The starting design was an antibody Fv, predicted to sit across a helical stretch of a bacterial SnoaL-like domain-containing protein.

Target: MTDKLSDEQLAQLFAKQEITERLAAYCRAMDRIDLDLARSVFHPDAVLDYGAMFTGSTDEFAEFIGAVHPAFEGHVHHLGSIGINVHGDEAGSEAYVISRLRSRMDDGTFSDFVSYGRYVDEWQRRQGIWRISRRHYLHVLDETRPITAPAFPAGGSRDRNDPVYGALERPGKQNS

Starting design: VH: QVQLLESGAELARPGASVKLSCKASGYDFTVYQMQWVRQRPGQGLEWIGAISIFYDLKRYSQKFKGKATLTADTSSSTASMQLSSLASEDSAVYYCARVSLSSHYWGQGTSVTVSS VL: DIQMTQSPSSLSASLGGKVTITCKANQDIRKFLAWYQHKPGKGPRLLIYYADRLASGISSRFSGSGSGRDYSFSISNLEPEDAATYYCLQSGGQAATFGGGTKLEIK

Backbone model:
Amino acid sequence: MTDKLSDEQLAQLFAKQEITERLAAYCRAMDRIDLDLARSVFHPDAVLDYGAMFTGSTDEFAEFIGAVHPAFEGHVHHLGSIGINVHGDEAGSEAYVISRLRSRMDDGTFSDFVSYGRYVDEWQRRQGIWRISRRHYLHVLDETRPITAPAFPAGGSRDRNDPVYGALERPGKQNS
Amino acid sequence: QVQLLESGAELARPGASVKLSCKASGYDFTVYQMQWVRQRPGQGLEWIGAISIFYDLKRYSQKFKGKATLTADTSSSTASMQLSSLASEDSAVYYCARVSLSSHYWGQGTSVTVSS
Amino acid sequence: DIQMTQSPSSLSASLGGKVTITCKANQDIRKFLAWYQHKPGKGPRLLIYYADRLASGISSRFSGSGSGRDYSFSISNLEPEDAATYYCLQSGGQAATFGGGTKLEIK
């Protein structure tokens, strides 16, 4: 390798890193029901296609999540393998995801819906910022699991009070 | 245009059951949850429950568990609520509503009268 | 179920004035709180969602604020059509809960 990366190589690295962090931010937004963060991952005119689960705009998606997801007992989105190809101000990506949605049942037990899927995304850089322009969620397989009583209470919070918001700002920043 | 057409008024004896329906049109019935609310004469609004049609998940106020049963029929785009073991305190106007975070559409209400 | 305490239960105010109504939850509801206007013979009307966001088509005379357990709703420049009963509704828990309501009379 040379002693220096070309401007094109640096642009590729920064684009791939920003896209990767946007994908992680999406998962964080879903898990904390952070609708502003969820919107920020997508361009305002993005098309989101989750098949039979949902098809629509970014705003419609945020409306759906905000109306329905607060009532779950908890959920987690676990991002896996990611591949990214960058072509100037456009990019494509594939990311594997495992999602788990926990519901409290009438008898006091829990039921987890676990979904294995892939985010197949088209990206555009506009005004220096990479965001998703088209999201295609591809379901792969799922299961529903009955859950015995959890051993520990969940840590953190499903809102902006979660410690992650402080941690992603600079270390040592004081809470106000 | 989103429209919710509720079934007609019900007159019932104590101990009976009734089934109220709410036929939806003008939107994707499976994407949005349907909620049910009642108002007894001279009282405030009471949230009864909701069905997330997408997830086939039902939520009930503790007061209405065992009283109300929510179902949805996607082929007819109709949400239903069965009220069982009716008593005089169940006399009320019952509303269905399609709910998203920032928007709502309500039926005009179905009157249920329970008379001895 | 999360309990909502709405205050006051009734109030009377003059045209052009301002009123404030509060709702307090017995646990954190993470700003998943809406404010509704309800008039006899009509379905409830959404005014405010997510504690402080104005619903589409609703006058900016209506406003909301709050977080955690404590929430407020205000109407400024009162008009005759504001006479109604107002409710908060929390949706941060597994089951939603209305506040007890506030009947507003305009003098």
């Amino acid at each position: 390798m040379t002693d220096k990366l070309s401007d094109e190589q640096l642009a590729q690295l920064f684009a791939k890193q920003e896209i990767t962090e946007r994908l992680a931010a999406y998962c964080r937004a879903m898990d904390r029901i952070d609708l502003d963060l969820a919107r920020s991952v997508f361009h305002p005119d993005a098309v989101l296609d989750y098949g039979a689960m949902f098809t629509g705009s970014t705003d419609e998606f945020a409306e759906f999540i905000g109306a329905v997801h607060p009532a779950f007992e908890g959920h987690v989105h676990h991002l896996g393998s990611i591949g990214i190809n960058v072509h100037g101000d456009e990019a494509g990506s594939e990311a594997y995801v495992i999602s788990r949605l926990r519901s409290r049942m009438d008898d006091g037990t829990f039921s987890d819906f676990v979904s294995y899927g892939r985010y197949v995304d088209e990206w555009q850089r506009r005004q220096g910022i990479w965001r998703i322009s088209r999201r295609h969620y591809l379901h792969v397989l799922d299961e529903t699991r009955p859950i015995t009583a959890p051993a520990f209470p969940a840590g953190g919070s499903r809102d902006r009070n979660d410690p992650v918001y402080g941690a992603l700002e600079r270390p040592g920043k004081q809470n106000s | 245009q989103v429209q919710l057409l509720e079934s007609g008024a019900e007159l019932a004896r104590p101990g009976a059951s009734v089934k109220l329906s709410c036929k939806a049109s003008g939107y994707d019935f499976t994407v949005y949850q349907m909620q049910w609310v009642r108002q007894r004469p001279g009282q405030g609004l009471e949230w009864i429950g909701a069905i997330s049609i997408f997830y086939d998940l039902k939520r009930y106020s503790q007061k209405f568990k065992g009283k109300a049963t929510l179902t949805a029929d996607t082929s007819s785009s109709t949400a239903s609520m069965q009220l069982s073991s009716l008593a005089s305190e169940d006399s009320a106007v019952y509303y269905c509503a399609r709910v998203s975070l920032s928007s709502h559409y309500w039926g005009q209400g179905t009157s249920v009268t329970v008379s001895s | 179920d999360i309990q909502m305490t709405q205050s006051p239960s009734s109030l009377s105010a003059s045209l052009g004035g301002k009123v404030t109504i509060t709702c307090k939850a017995n646990q954190d509801i993470r700003k998943f709180l809406a404010w509704y206007q309800h008039k006899p013979g009509k379905g409830p009307r959404l005014l405010i969602y997510y504690a402080d966001r104005l619903a589409s088509g609703i006058s900016s005379r209506f406003s909301g604020s709050g977080s955690g357990r404590d929430y407020s709703f205000s109407i400024s420049n009162l008009e005759p059509e504001d006479a109604a009963t107002y409710y908060c509704l929390q949706s941060g828990g597994q089951a939603a809960t209305f506040g007890g309501g506030t009947k507003l009379e305009i003098k």

Numbering runs sequentially along each chain. All structures here were computed, and every verdict on binding comes from a prediction about the interface, not a measurement.

In heavy CDR-H3, S100, L101 and S102 gathered around target E63. In CDR-H2, heavy Y55 nestled among target F64, V68, F72 and L101 and hydrogen-bonded to target H69, while heavy L57 touched target F72. Light R30 and F32 met target P70, and light R53 paired with target D36.

## Trial 1

Heavy L57I with heavy S102K was expected to reduce affinity sharply. No reliable pose emerged. The leucine had rested on target F72, and the serine had hydrogen-bonded to target E63 through both backbone and side chain. Lysine complements glutamate in charge but may be too long for such close bonding, though neither edit was tested alone.

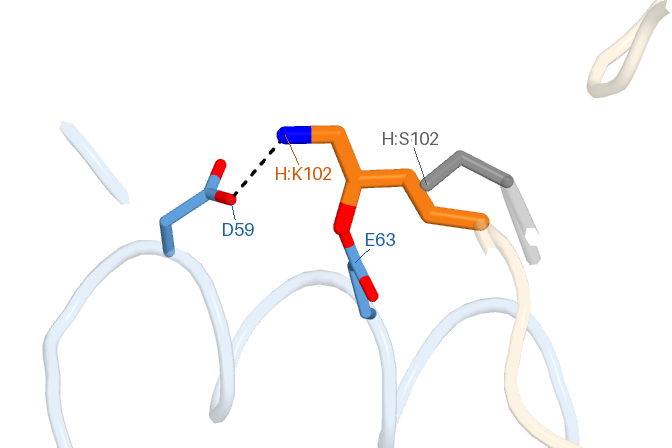
Heavy S102K near target D59 and E63, with the old side chain gray, the new one orange and target residues blue. In every panel, a dashed line is a polar contact in that particular model; some don't hold up in repeat predictions, and the text doesn't count them.

## Trial 2

Pairing heavy Y55F with heavy S102K also brought a large expected loss of affinity. The model could not place the antibody with confidence. The edits removed the hydroxyls that had bonded to target H69 and E63, and either loss could have mattered.

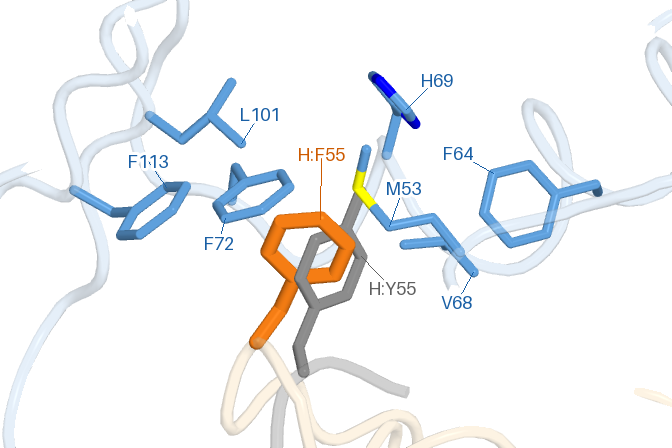
Heavy Y55F among target F64, V68, H69, F72 and L101.

## Trial 3

Heavy Y55F alone was expected to reduce affinity greatly. Although phenylalanine kept the ring, the pose again became uncertain. The tyrosine hydroxyl apparently helped seat this residue in a largely hydrophobic pocket with a polar partner, target H69.

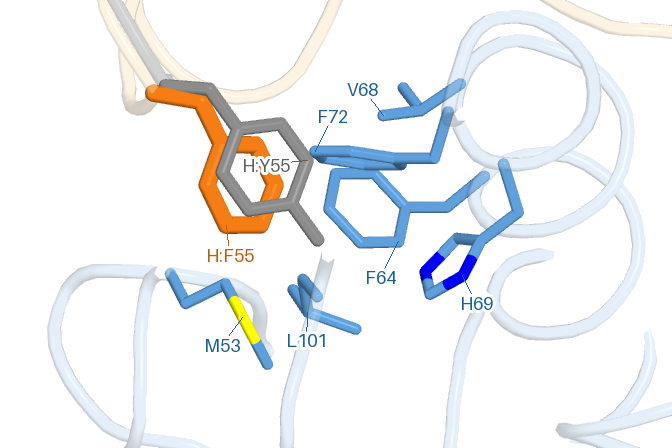
Heavy Y55F with target M53, F64, V68, H69, F72 and L101.

## Trial 4

Heavy L57Y with heavy S103R was expected to enhance affinity, and the pair became part of the incumbent, the best design so far. The tyrosine kept leucine's contact with target F72, reached target S103 and hydrogen-bonded to the backbone of target R104. The arginine, like the serine before it, only grazed target E63. The wider reach at heavy 57 may have helped, but the edits came together.

Heavy L101 lost a backbone hydrogen bond to target E63, and heavy Y55 lost its bond to target H69, so that bond may not fully explain the tyrosine's value.

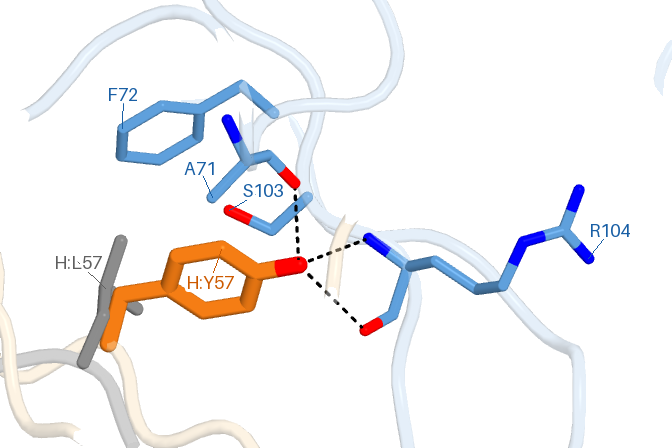
Heavy L57Y beside target A71, F72, S103 and R104.

## Trial 5

With heavy Y57D and heavy R59K, affinity was expected to fall far below the incumbent's. The antibody adopted a different pose, in which neither new residue held a lasting contact. The old pair had covered target F72 and A71, a nonpolar surface probably ill suited to a short, charged aspartate.

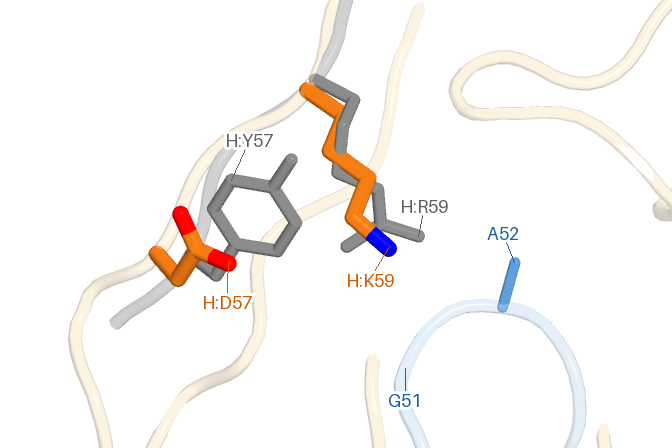
Heavy Y57D and R59K near target G51 and A52, with the old binder overlaid on the new pose.

## Trial 6

Heavy Y55F combined with heavy Y57I was expected to reduce affinity severely. Heavy 55 gave up target F72, L101 and F113 and lay against target M53 instead. The isoleucine kept target F72 but lost target S103 and R104. Once more, phenylalanine did not reproduce tyrosine's fit at heavy 55.

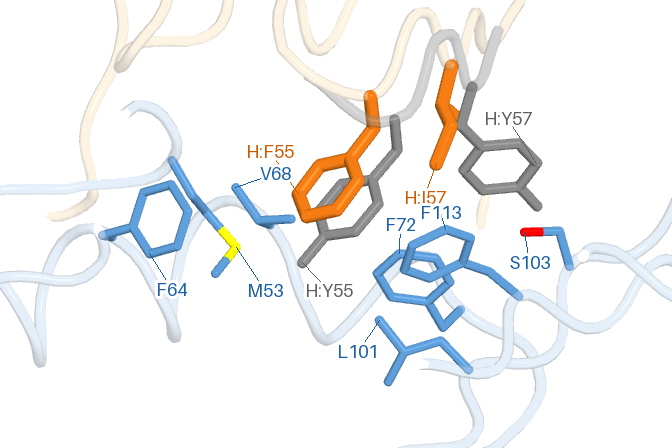
Heavy Y55F and Y57I amid target M53, F72, L101, S103 and F113.

## Trial 7

Heavy Y57L and heavy S100Q together gave a steep drop in expected affinity. Leucine retained only target F72. Glutamine brushed more of the helix than serine had without gripping it, and heavy L101 lost its backbone hydrogen bond to target E63. The longer side chain may have unsettled CDR-H3, though its effect was not isolated.

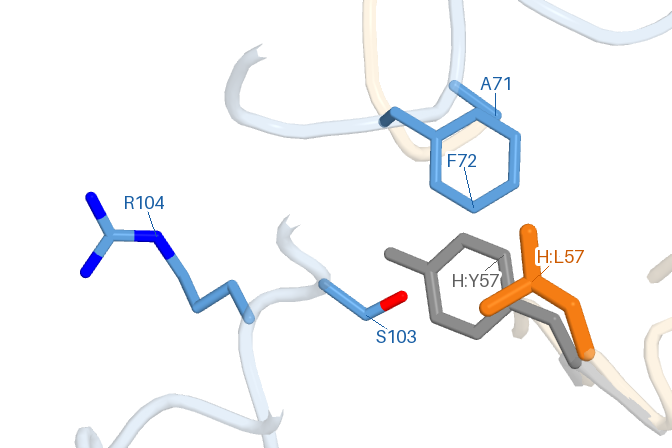
Heavy Y57L facing target A71, F72, S103 and R104.

## Trial 8

On its own, heavy Y57I was expected to reduce affinity. Isoleucine still touched target F72, but the contact with target S103 and the bond to target R104 disappeared. A branched aliphatic side chain seemed to cover this patch less well than a ring. The loss was smaller than in trial 6, suggesting that heavy Y55F had added a cost there.

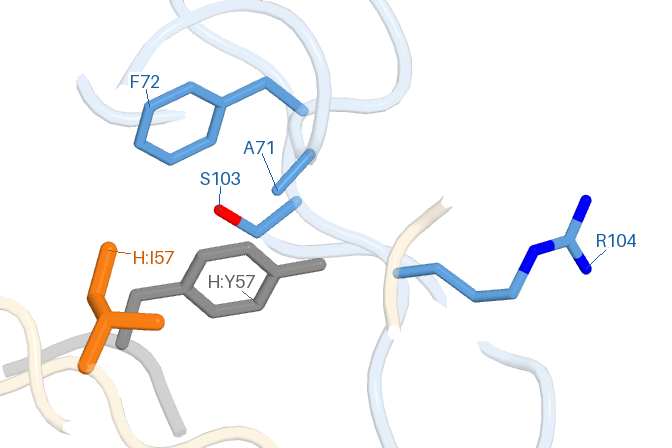
Heavy Y57I next to target A71, F72, S103 and R104.

## Trial 9

Heavy L101F was expected to enhance affinity, and it joined the incumbent. Phenylalanine kept leucine's contacts with target E63 and G66, extended to target L35 and restored the backbone-to-backbone hydrogen bond with target E63. Heavy Y32 also engaged target E60, E63 and F64. Glycine leaves open space on a helix, and the larger ring plausibly filled the room beside target G66.

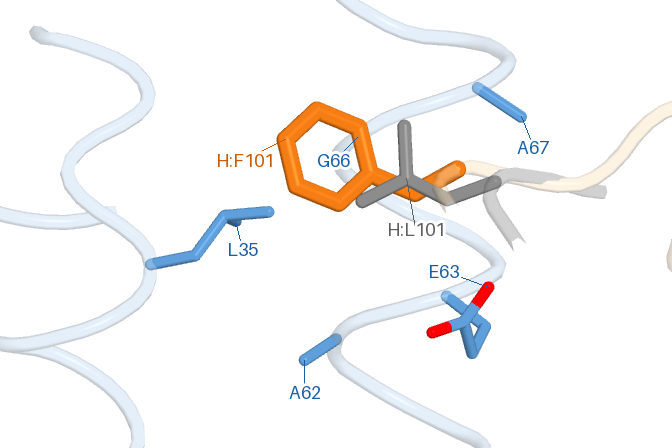
Heavy L101F against target L35, A62, E63, G66 and A67.

## Trial 10

Light R30Y lowered the expected affinity. The arginine had hydrogen-bonded to the backbone of target P70, despite lying near the like charge of target R158. Tyrosine removed that repulsion and lay along target S157, R158 and D159, but gave up the bond. Farther off, heavy Y32 lost its bond to target E60, and heavy R103 lost a salt bridge it had by then formed with target D59. The arginine may have helped hold the whole Fv in register.

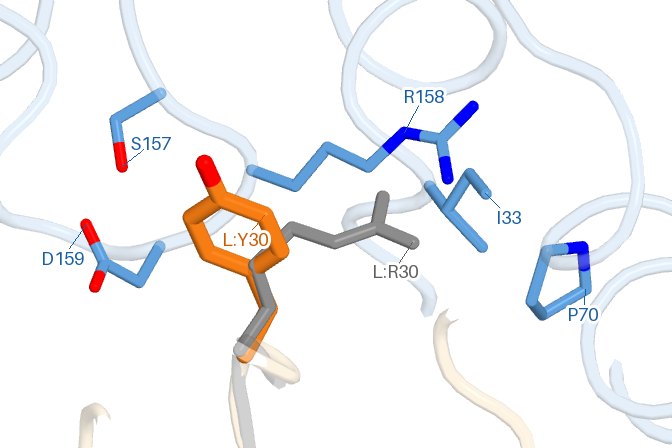
Light R30Y near target P70, S157, R158 and D159.

## Trial 11

Heavy Q33Y with heavy S100T was expected to reduce affinity. At heavy 33, a hydrogen bond to the backbone of target A67 moved to that of target V68. Threonine lost serine's bond to target E63 and barely reached the helix, while heavy V31 and Y32 also shed contacts. Added bulk close to the helix may have been the problem, at either position.

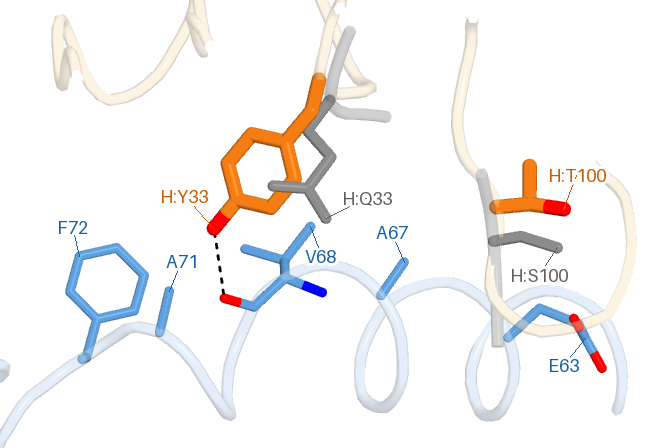
Heavy Q33Y and S100T along target E63, A67 and V68.

## Trial 12

For light R30Y plus light F32I, the expected loss of affinity was large. Both original residues had held target P70, and the phenylalanine had also touched target I33. The antibody now sat differently, with the tyrosine at target F113 and T144 and the isoleucine at target M53. Since light R30Y alone had cost less, the ring at light 32 probably helped anchor the pose.

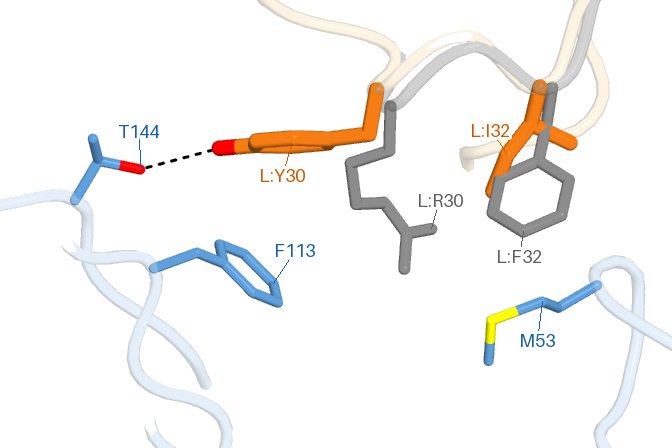
Light R30Y and F32I near target M53, F113 and T144, with the old binder overlaid on the new pose.

## Trial 13

Heavy Y57V and heavy R103S were together expected to reduce affinity. The pose changed, and neither replacement kept a stable contact. Gone were the tyrosine's hold on target F72, S103 and R104 and the arginine's salt bridges to target D59 and E63. That acidic patch seemed to suit a long, positive side chain, although the two losses could not be separated.

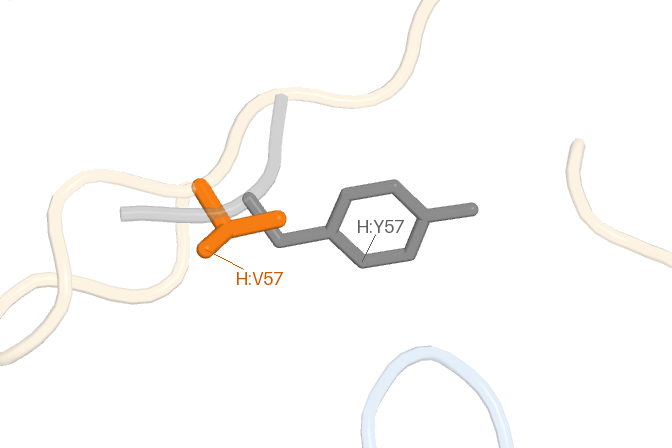
Heavy Y57V, with the old binder overlaid on the new pose and no target residue close enough to draw.

## Trial 14

Light R30P with light S91D sent the expected affinity far down. No dependable pose remained. Proline could not supply arginine's hydrogen bond to target P70 and may have distorted CDR-L1. Aspartate introduced a charge where serine had only skimmed that same nonpolar target residue.

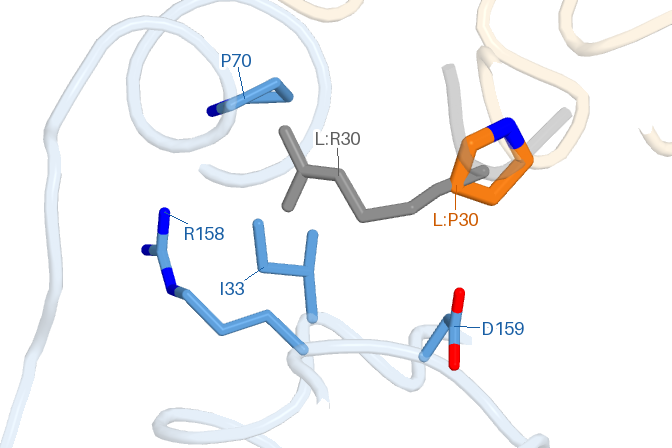
Light R30P with target I33, P70, R158 and D159.

## Trial 15

Heavy Y57F with heavy K58T was expected to enhance affinity, and both edits were kept. Phenylalanine lay on target A71 and F72, giving up target S103 and the bond to target R104. Heavy 58 made no lasting contact before or after, so the contacts do not explain its role. The ring at heavy 57 appeared to matter more than the hydroxyl, but neither edit could take sole credit.

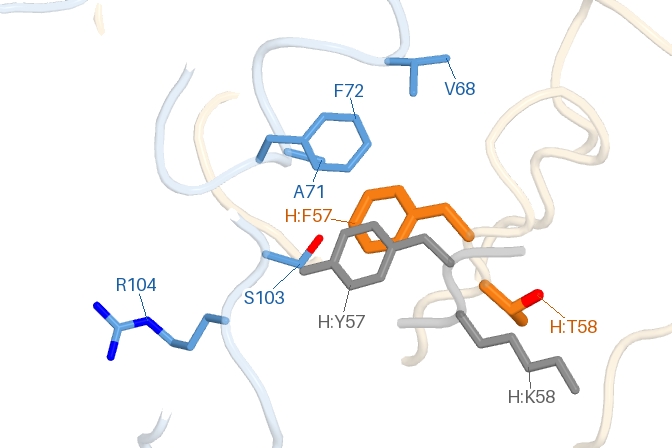
Heavy Y57F and K58T near target A71, F72, S103 and R104.

## What the predictions favored

The best design overall came from trial 15 and carried heavy L57F, K58T, L101F and S103R. It had a confidently modelled interface and was expected to bind far more strongly than the start.

Final design: VH: QVQLLESGAELARPGASVKLSCKASGYDFTVYQMQWVRQRPGQGLEWIGAISIFYDFTRYSQKFKGKATLTADTSSSTASMQLSSLASEDSAVYYCARVSFSRHYWGQGTSVTVSS VL: DIQMTQSPSSLSASLGGKVTITCKANQDIRKFLAWYQHKPGKGPRLLIYYADRLASGISSRFSGSGSGRDYSFSISNLEPEDAATYYCLQSGGQAATFGGGTKLEIK

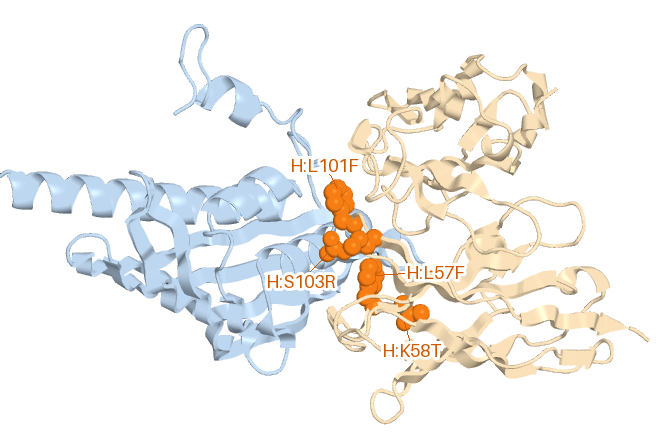
The whole final complex, with the target pale blue, the binder pale orange and side chains that differ from the start as orange spheres.

The predictions favored aromatic rings on this target's hydrophobic patches: tyrosine specifically at heavy 55, in the pocket by target H69, a ring at heavy 57 over target F72, and phenylalanine at heavy 101 between target L35 and G66. Around acidic target E63, the best design kept small hydrogen-bonding serines at heavy 100 and 102, with arginine at heavy 103 also reaching target D59. Heavy Q33 bonded to the helix backbone, while light R30 and F32 held target P70.

The predictions argued against removing the heavy Y55 hydroxyl, trading the ring at heavy 57 for an aliphatic or acidic side chain, and replacing light R30 with tyrosine or proline. On the weaker evidence of paired edits, they also favored keeping the ring at light 32 and avoiding extra bulk at heavy 33, 100 and 102.